Scientist: The target is a NUDIX hydrolase from an unclassified Leptolyngbya.

Target sequence: MAAPSPWQRVRSHPVFTNHWLTVRQDTVTLPNGACIDDYFLVELPPVALIMPMTSWGEVVFVRQYRHAAAQVMLELPAGNFDPRKESAASAAMRELQEETGYQAVQVEPLGILFDNPVKCTYETHVFLAQNVVPIGGQAWDVTEEIEVVLLSLNDVSQAITDGQIAVSGSIAALHLGIQHLRASSMPQINS

Starting binder: SPEVEALKEALRLAAGDEAEETRRRVRELLDAGDYLALYDLDRPVYQALERRGVAEELGFRNLHSFAMSLLRVAREHPDEFF

Predicted structure:
Amino acid sequence: MAAPSPWQRVRSHPVFTNHWLTVRQDTVTLPNGACIDDYFLVELPPVALIMPMTSWGEVVFVRQYRHAAAQVMLELPAGNFDPRKESAASAAMRELQEETGYQAVQVEPLGILFDNPVKCTYETHVFLAQNVVPIGGQAWDVTEEIEVVLLSLNDVSQAITDGQIAVSGSIAALHLGIQHLRASSMPQINS
Amino acid sequence: SPEVEALKEALRLAAGDEAEETRRRVRELLDAGDYLALYDLDRPVYQALERRGVAEELGFRNLHSFAMSLLRVAREHPDEFF
Repeated sequence: MAAPSPWQRVRSHPVFTNHWLTVRQDTVTLPNGACIDDYFLVELPPVALIMPMTSWGEVVFVRQYRHAAAQVMLELPAGNFDPRKESAASAAMRELQEETGYQAVQVEPLGILFDNPVKCTYETHVFLAQNVVPIGGQAWDVTEEIEVVLLSLNDVSQAITDGQIAVSGSIAALHLGIQHLRASSMPQINS
Repeated sequence: SPEVEALKEALRLAAGDEAEETRRRVRELLDAGDYLALYDLDRPVYQALERRGVAEELGFRNLHSFAMSLLRVAREHPDEFF
């Protein structure tokens, strides 16, 4: 049995474009020589996603309506960004302040995720920020009915188990961030 | 303003005789841009209101709403608040 290997993209063109997304149709050849000429993908800008923690061990969440799920959802702050204009780290800090009024002065990268690589091309850049503080400067939050919610780190695990947090990117980022925090504290042997 | 009065009452209930000193400390921290120390001040004040069962009636649904109200009042109504 052959191991999985990349396909060859022979042709690619958009079939729908608006302000928010592009649907593109790829023609590809598989390693066995088969040709698929109707492979549809959704292009979206990359995402910056942040796990922001206060100095008291609270995680800053947003609660907002997500029309695609037809639900009000609890999730980590996140937003799209143009990588030609700013870094993913800068976007994460900007989105945090715009959505919540909290400032992060620096972030730790936690990795890159793919939310839906079956259909979507974009990457999600994941960050941890510690010692975030409220400074104000929320932008257009009042028009979106965003609620800012603080959960202690201890309560986050239960909220995931209960299904209160059900956004896969948020759950993955929370686990990556918790693992990062545990790894950072393990080398501490001194008294 | 009602928000200013709610915050003054919050500090009086949480800090008692030290309410004036606490407001001076808030001013000092804001002038210094020491938002980390300000958050360290905000949290125990809010927790005291919560223990007394008065946070919601004063207009503070959570620590976040208290912290934002304090920033807004201190910046927009400093003469009335301080």

Colleague: All the structures and binding outcomes here come from computation, and none from measurement.

Scientist: The first trial is Y39H, in the binder's third helix. The tyrosine rests against target T54, W56 and P134 and hydrogen-bonds to target E58.

Colleague: The calculation disfavors it. Histidine keeps only the P134 contact, probably because it is too short to reach the rest, and binder M68 loses touch with target Y102. The starting design remains the incumbent, our best so far.

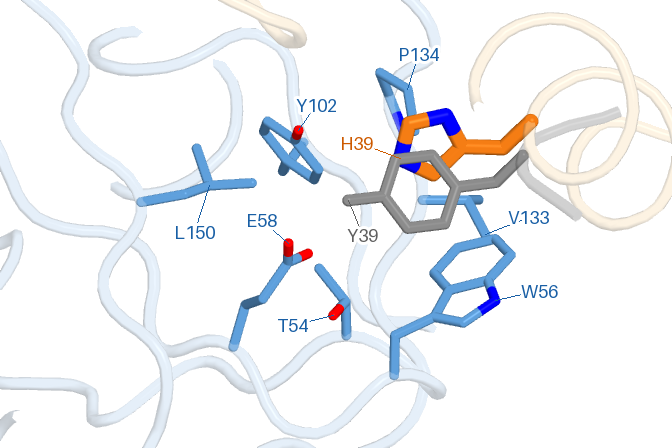
Y39H near target T54, W56, E58 and P134, with the old side chain gray, the new one orange and target residues blue. Here and below, any dashes link polar atoms that lie close in one sampled model; a bond that most other predictions lack is treated as absent in the text.

Scientist: What about R43N, one turn along? That arginine lies against target W56 and forms a salt bridge with target E58.

Colleague: It is predicted to diminish binding sharply, and no reliable pose emerges. Short, neutral asparagine presumably can neither pair with the glutamate's charge nor cover the tryptophan.

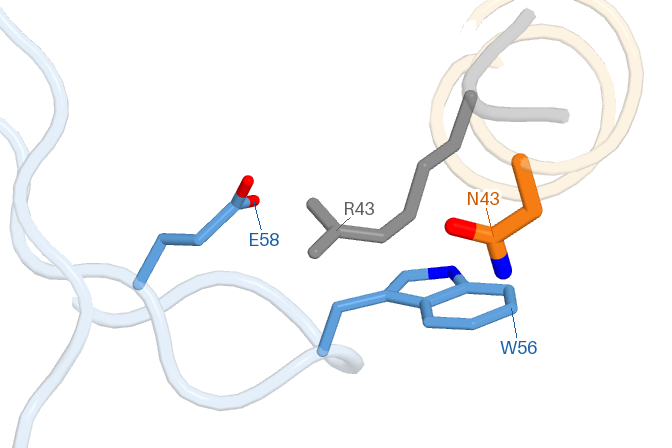
R43N, overlaid on the earlier design's pose, beside target W56 and E58.

Scientist: And Y35K? This tyrosine, also in the third helix, sits on target V133 and I135.

Colleague: Strongly disfavored by the calculation, with the binder's placement uncertain. Those hydrophobic loop residues likely suit a broad ring better than a flexible, charged chain.

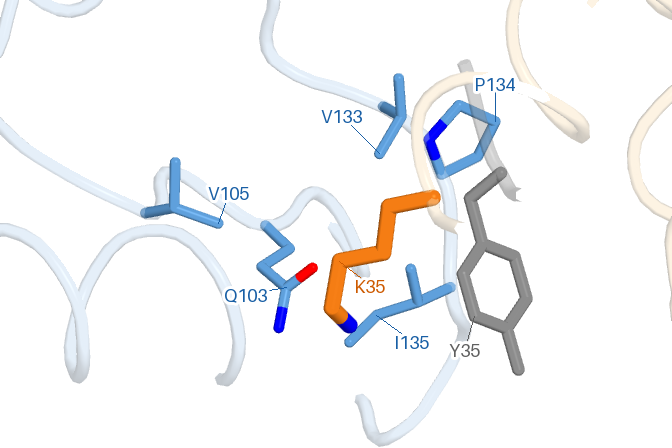
Y35K, overlaid on the earlier design's pose, near target V133 and I135.

Scientist: In the binder's fifth helix, L71 nestles against target P134 and I135. How does L71N fare?

Colleague: Predicted binding drops steeply. Asparagine hydrogen-bonds to the P134 backbone but gives up the nonpolar packing, which appears to be worth much more.

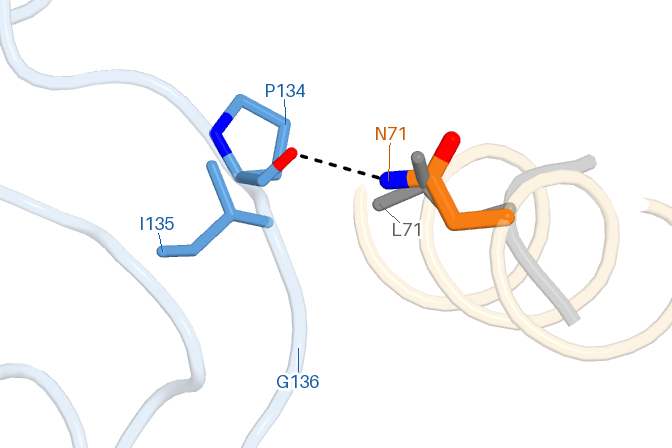
L71N beside target P134, I135 and G136.

Scientist: Take Y39Q+L63Y+L71K. Binder Y39 and L71 have the contacts we discussed, while L63, in the fifth helix, only grazes target E58 and L150.

Colleague: The calculation heavily disfavors the combination and finds no dependable pose. Putting a charge at the hydrophobic position 71 is a plausible cause, but the substitutions can't be judged separately.

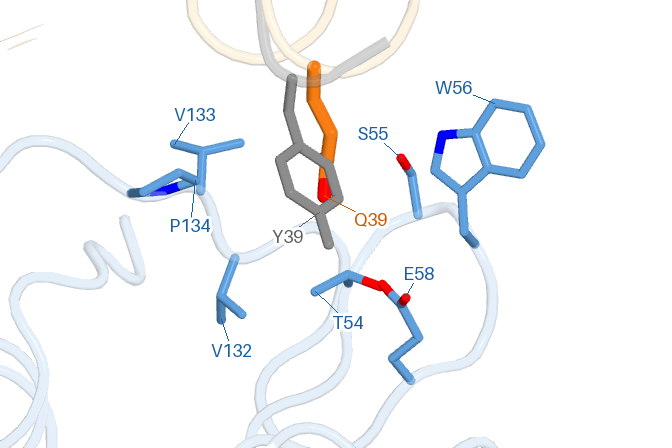
Y39Q, overlaid on the earlier design's pose, near target T54, W56, E58 and P134.

Scientist: What does H64L do? The histidine, in the fifth helix, leans on target Y102 and V148.

Colleague: It is predicted to diminish binding greatly. Leucine touches the same residues, but the surroundings shift. Binder M68 trades target G101 and Y102 for I135, binder L71 leaves target P134, and binder L36 and P44 meet target N131 and W56, respectively. Histidine's flat, polar ring may seat the helix in a way leucine can't.

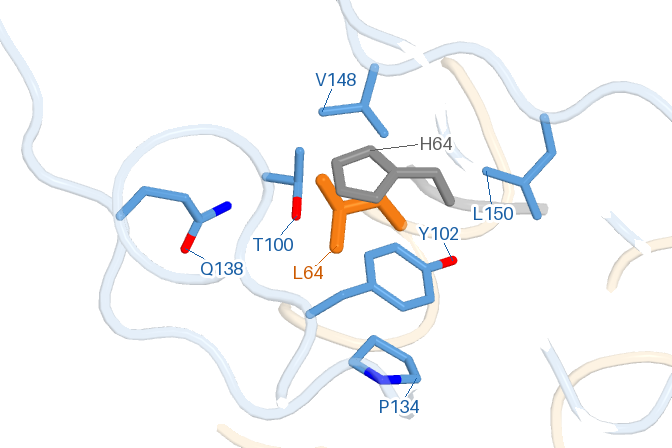
H64L among target T100, Y102 and V148.

Scientist: Suppose we keep the charge with R43K, where arginine meets target W56 and E58?

Colleague: That is disfavored by the calculation, though less than asparagine. Lysine still contacts W56 and forms the salt bridge, and also packs against E58, so the contacts don't explain the loss. Arginine's flat guanidinium group may fit this site better.

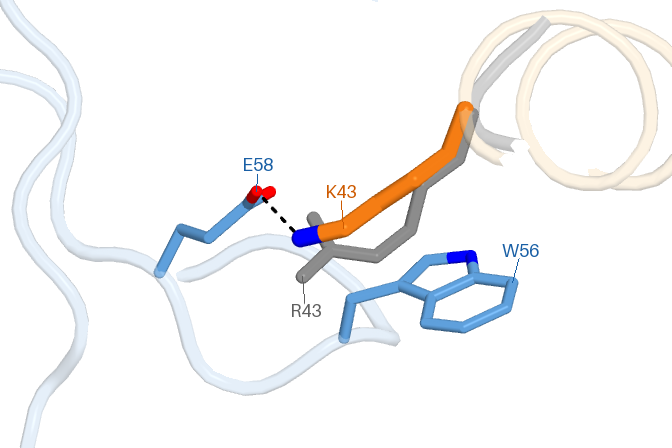
R43K beside target W56 and E58.

Scientist: Y35M puts a nonpolar chain where the tyrosine covers target V133 and I135. What happens?

Colleague: Predicted binding falls a long way, and the pose becomes unreliable. Hydrophobicity alone seems insufficient, which suggests that the ring's shape or rigidity matters.

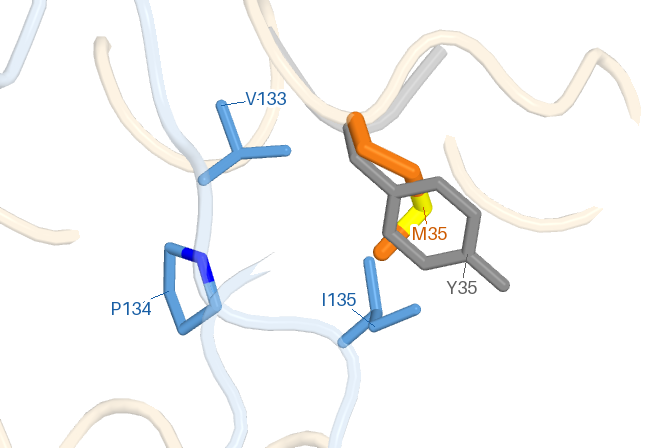
Y35M near target V133, P134 and I135.

Scientist: How about L63R, replacing the leucine that skims target E58 and L150?

Colleague: Predicted binding is essentially unchanged, so the incumbent stays. R63 forms a salt bridge with E58 while binder R43 loses its own. The glutamate apparently just changes partners.

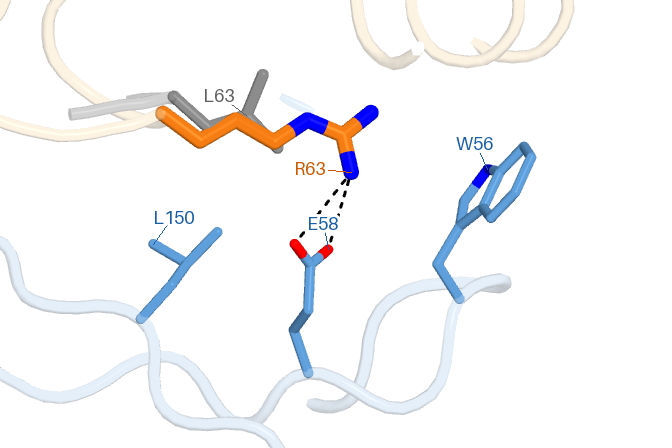
L63R near target W56, E58 and L150.

Scientist: Next is D42M, in the third helix. The aspartate has no lasting contact with the target.

Colleague: The calculation favors it, and it becomes the incumbent. Methionine only brushes target P134, and binder M68 loses target Y102, so the contacts explain little. Removing a charge beside a nonpolar patch may help.

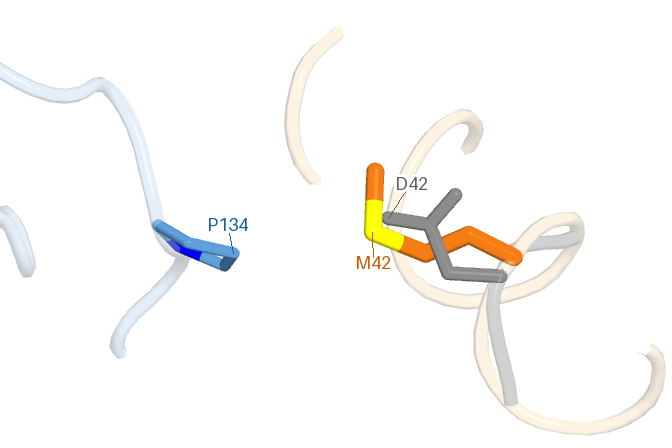
D42M beside target P134.

Scientist: With M42 in place, what about L71Y, at the leucine on target P134 and I135?

Colleague: It is predicted to diminish binding severely, leaving no trustworthy pose. Tyrosine may be too bulky. Together with the asparagine result, this suggests a need for a medium-sized aliphatic side chain.

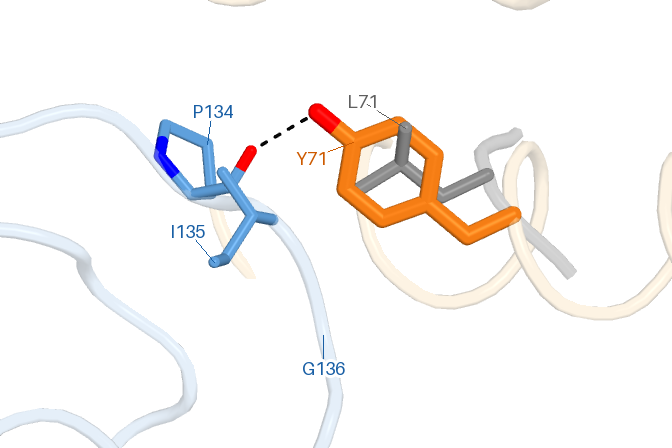
L71Y near target P134, I135 and G136.

Scientist: And H64L on this incumbent, again replacing the ring against target Y102 and V148?

Colleague: The calculation strongly disfavors it here too, this time without settling on a pose. The preference for histidine holds in both backgrounds, perhaps because of its shape and polarity.

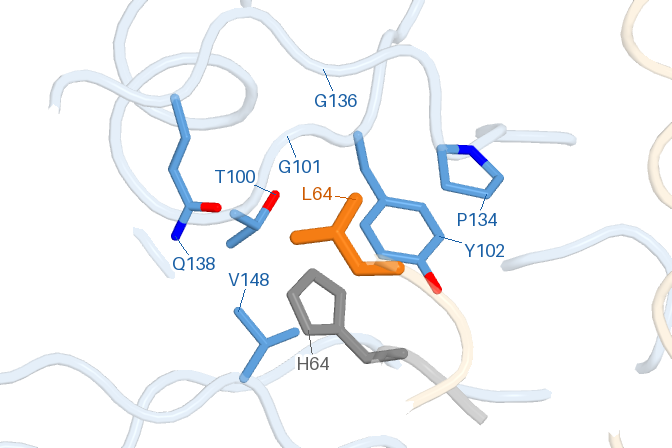
H64L near target T100, Y102 and V148.

Scientist: R51D reverses a charge in the third helix, at a residue with no stable target contact. Does it matter?

Colleague: It is predicted to boost binding and is carried forward with M42. The aspartate makes no stable contact either, so any reason is speculative, whether overall charge or an effect within the binder.

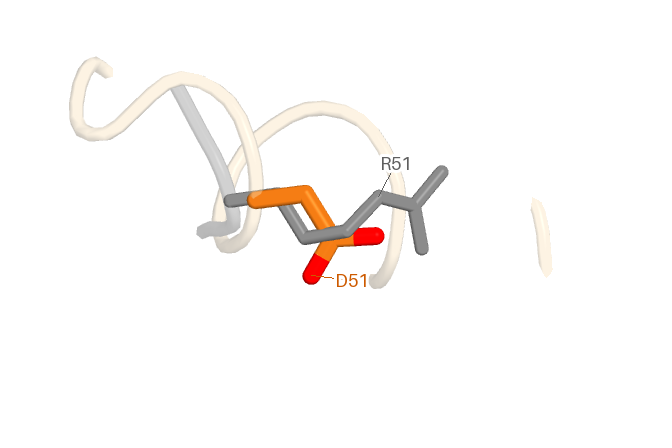
R51D, with no target residue close enough to be drawn.

Scientist: Now L36A+Y39D+F82Y. Binder L36, in the third helix, rests on target V133. Y39 spans target T54, W56 and P134 and hydrogen-bonds to E58. F82, at the binder's C-terminus, makes no persistent contact.

Colleague: The set is favored by the calculation and joins the incumbent. A36 just skims V133, D39 keeps only P134, and Y82 still has no steady partner. Binder H64 gains a hydrogen bond to the target's T100 backbone, and binder M68 gains contact with target G136. Meanwhile binder D40 loses a hydrogen bond to target S55, and binder R43 and P44 stop packing on target E58 and W56, respectively.

Scientist: But histidine at 39 also keeps only P134.

Colleague: Yes, so losing the tyrosine's contacts need not be decisive. Smaller side chains may let the fifth helix settle differently, but no single substitution can take the credit.

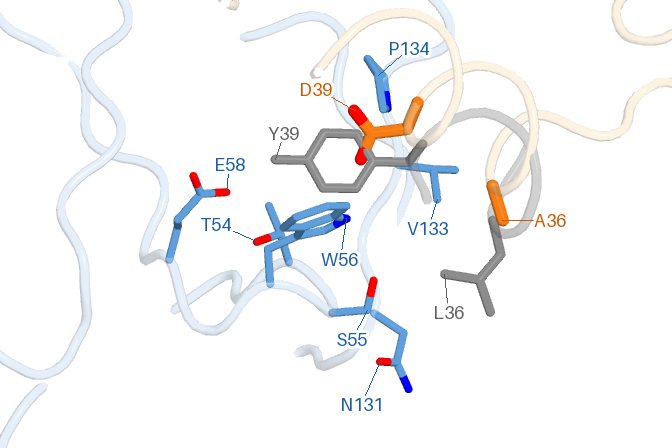
Y39D and L36A near target T54, W56, E58, V133 and P134.

Scientist: Consider A36R+R43K+N62H. Binder A36 lightly touches target V133, and R43 meets target W56 and E58. N62, in the loop before the fifth helix, hydrogen-bonds to the backbone of target V148.

Colleague: Together they are predicted to diminish binding substantially. R36 hydrogen-bonds to the target's N131 backbone and K43 keeps the arginine's partners, but H62 loses the backbone bond and merely grazes target E147 and V148. Binder Y35 also leaves target V133, and binder D40 loses its hydrogen bond to target W56. R43K is unfavorable alone in the starting design, so it probably contributes, though the blame can't be apportioned.

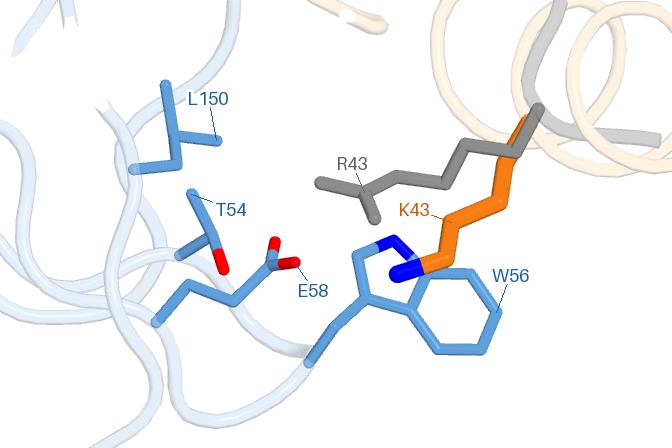
R43K near target T54, W56, E58 and L150.

Scientist: How does Y35K do on the present incumbent, where the tyrosine still covers target V133 and I135?

Colleague: Again the calculation disfavors it by a wide margin. Lysine now touches both residues and adds a hydrogen bond to target Q103, so the contacts alone don't account for it. A thin chain probably covers the patch less well than a ring.

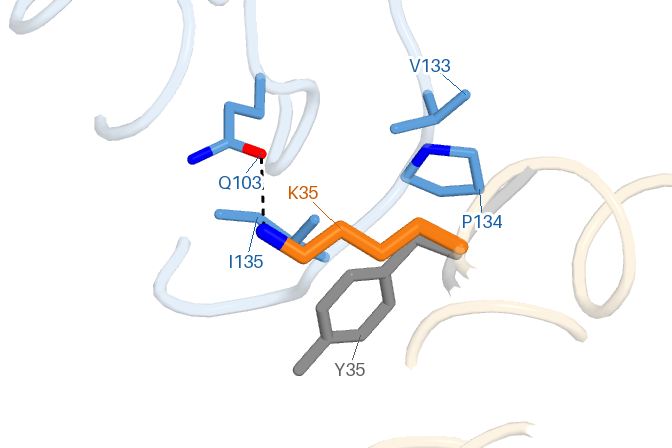
Y35K near target Q103, V133 and I135.

Scientist: And L63I, at the leucine that now grazes only target L150?

Colleague: The calculation is about neutral, and the incumbent keeps leucine. Isoleucine makes the same glancing contact, although binder D40's hydrogen bond to target W56 disappears. This peripheral position seems tolerant.

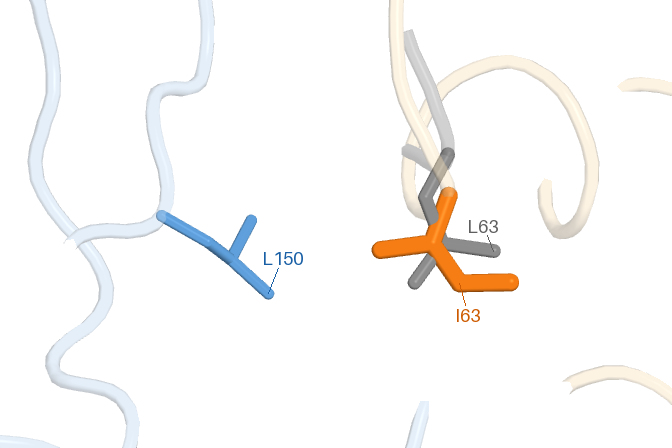
L63I beside target L150.

Scientist: What of Y35E, putting a negative charge in place of the ring on target V133 and I135?

Colleague: A large loss of binding is predicted, even though glutamate still touches both. Positive, negative and nonpolar chains all fall short here, which points to the tyrosine ring itself.

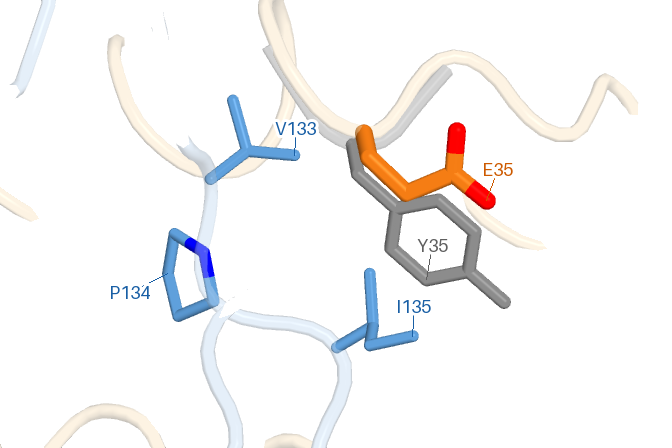
Y35E near target V133, P134 and I135.

Scientist: Which design is best overall?

Colleague: The one carrying L36A+Y39D+D42M+R51D+F82Y. The calculation strongly favors it over the start and models its interface with confidence.

Final binder: SPEVEALKEALRLAAGDEAEETRRRVRELLDAGDYAALDDLMRPVYQALEDRGVAEELGFRNLHSFAMSLLRVAREHPDEFY

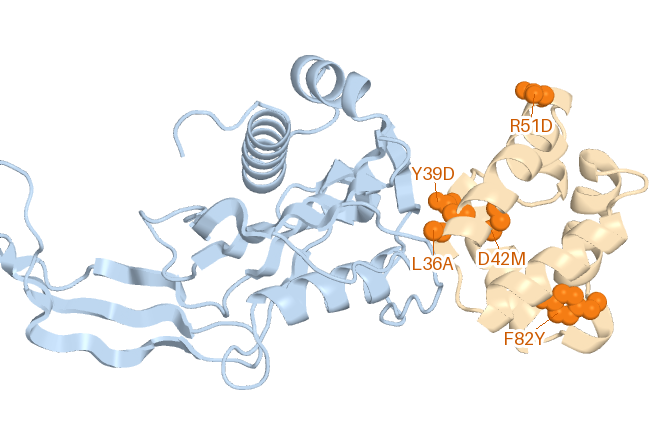
The final complex, with the target pale blue, the binder pale orange and side chains that differ from the start as orange spheres.

Scientist: So what does this target want from a binder?

Colleague: The predictions favor nonpolar cover over the target loop from V133 to G136, with a tyrosine ring at binder position 35 and leucine at 71, accompanied by A67 and M68. They favor arginine at binder 43 against target W56 and E58, and histidine at binder 64, which packs on target Y102 and V148 and hydrogen-bonds to the T100 backbone.

The modelled interface also keeps polar links from binder D40 to target W56, R61 to target E147, and N62 and R75 to the target backbone at V148 and I135, respectively. None of these binder residues is substituted alone, so their importance is less certain.

There is room to vary binder 63, and the predicted gains come from methionine at 42, aspartate at 51 and the joint change at 36, 39 and 82. The predictions argue against flexible chains at 35, polar or bulky residues at 71, lysine or asparagine at 43, leucine at 64 and histidine at 39. Above all, they argue against giving up well-fitted packing for a new hydrogen bond.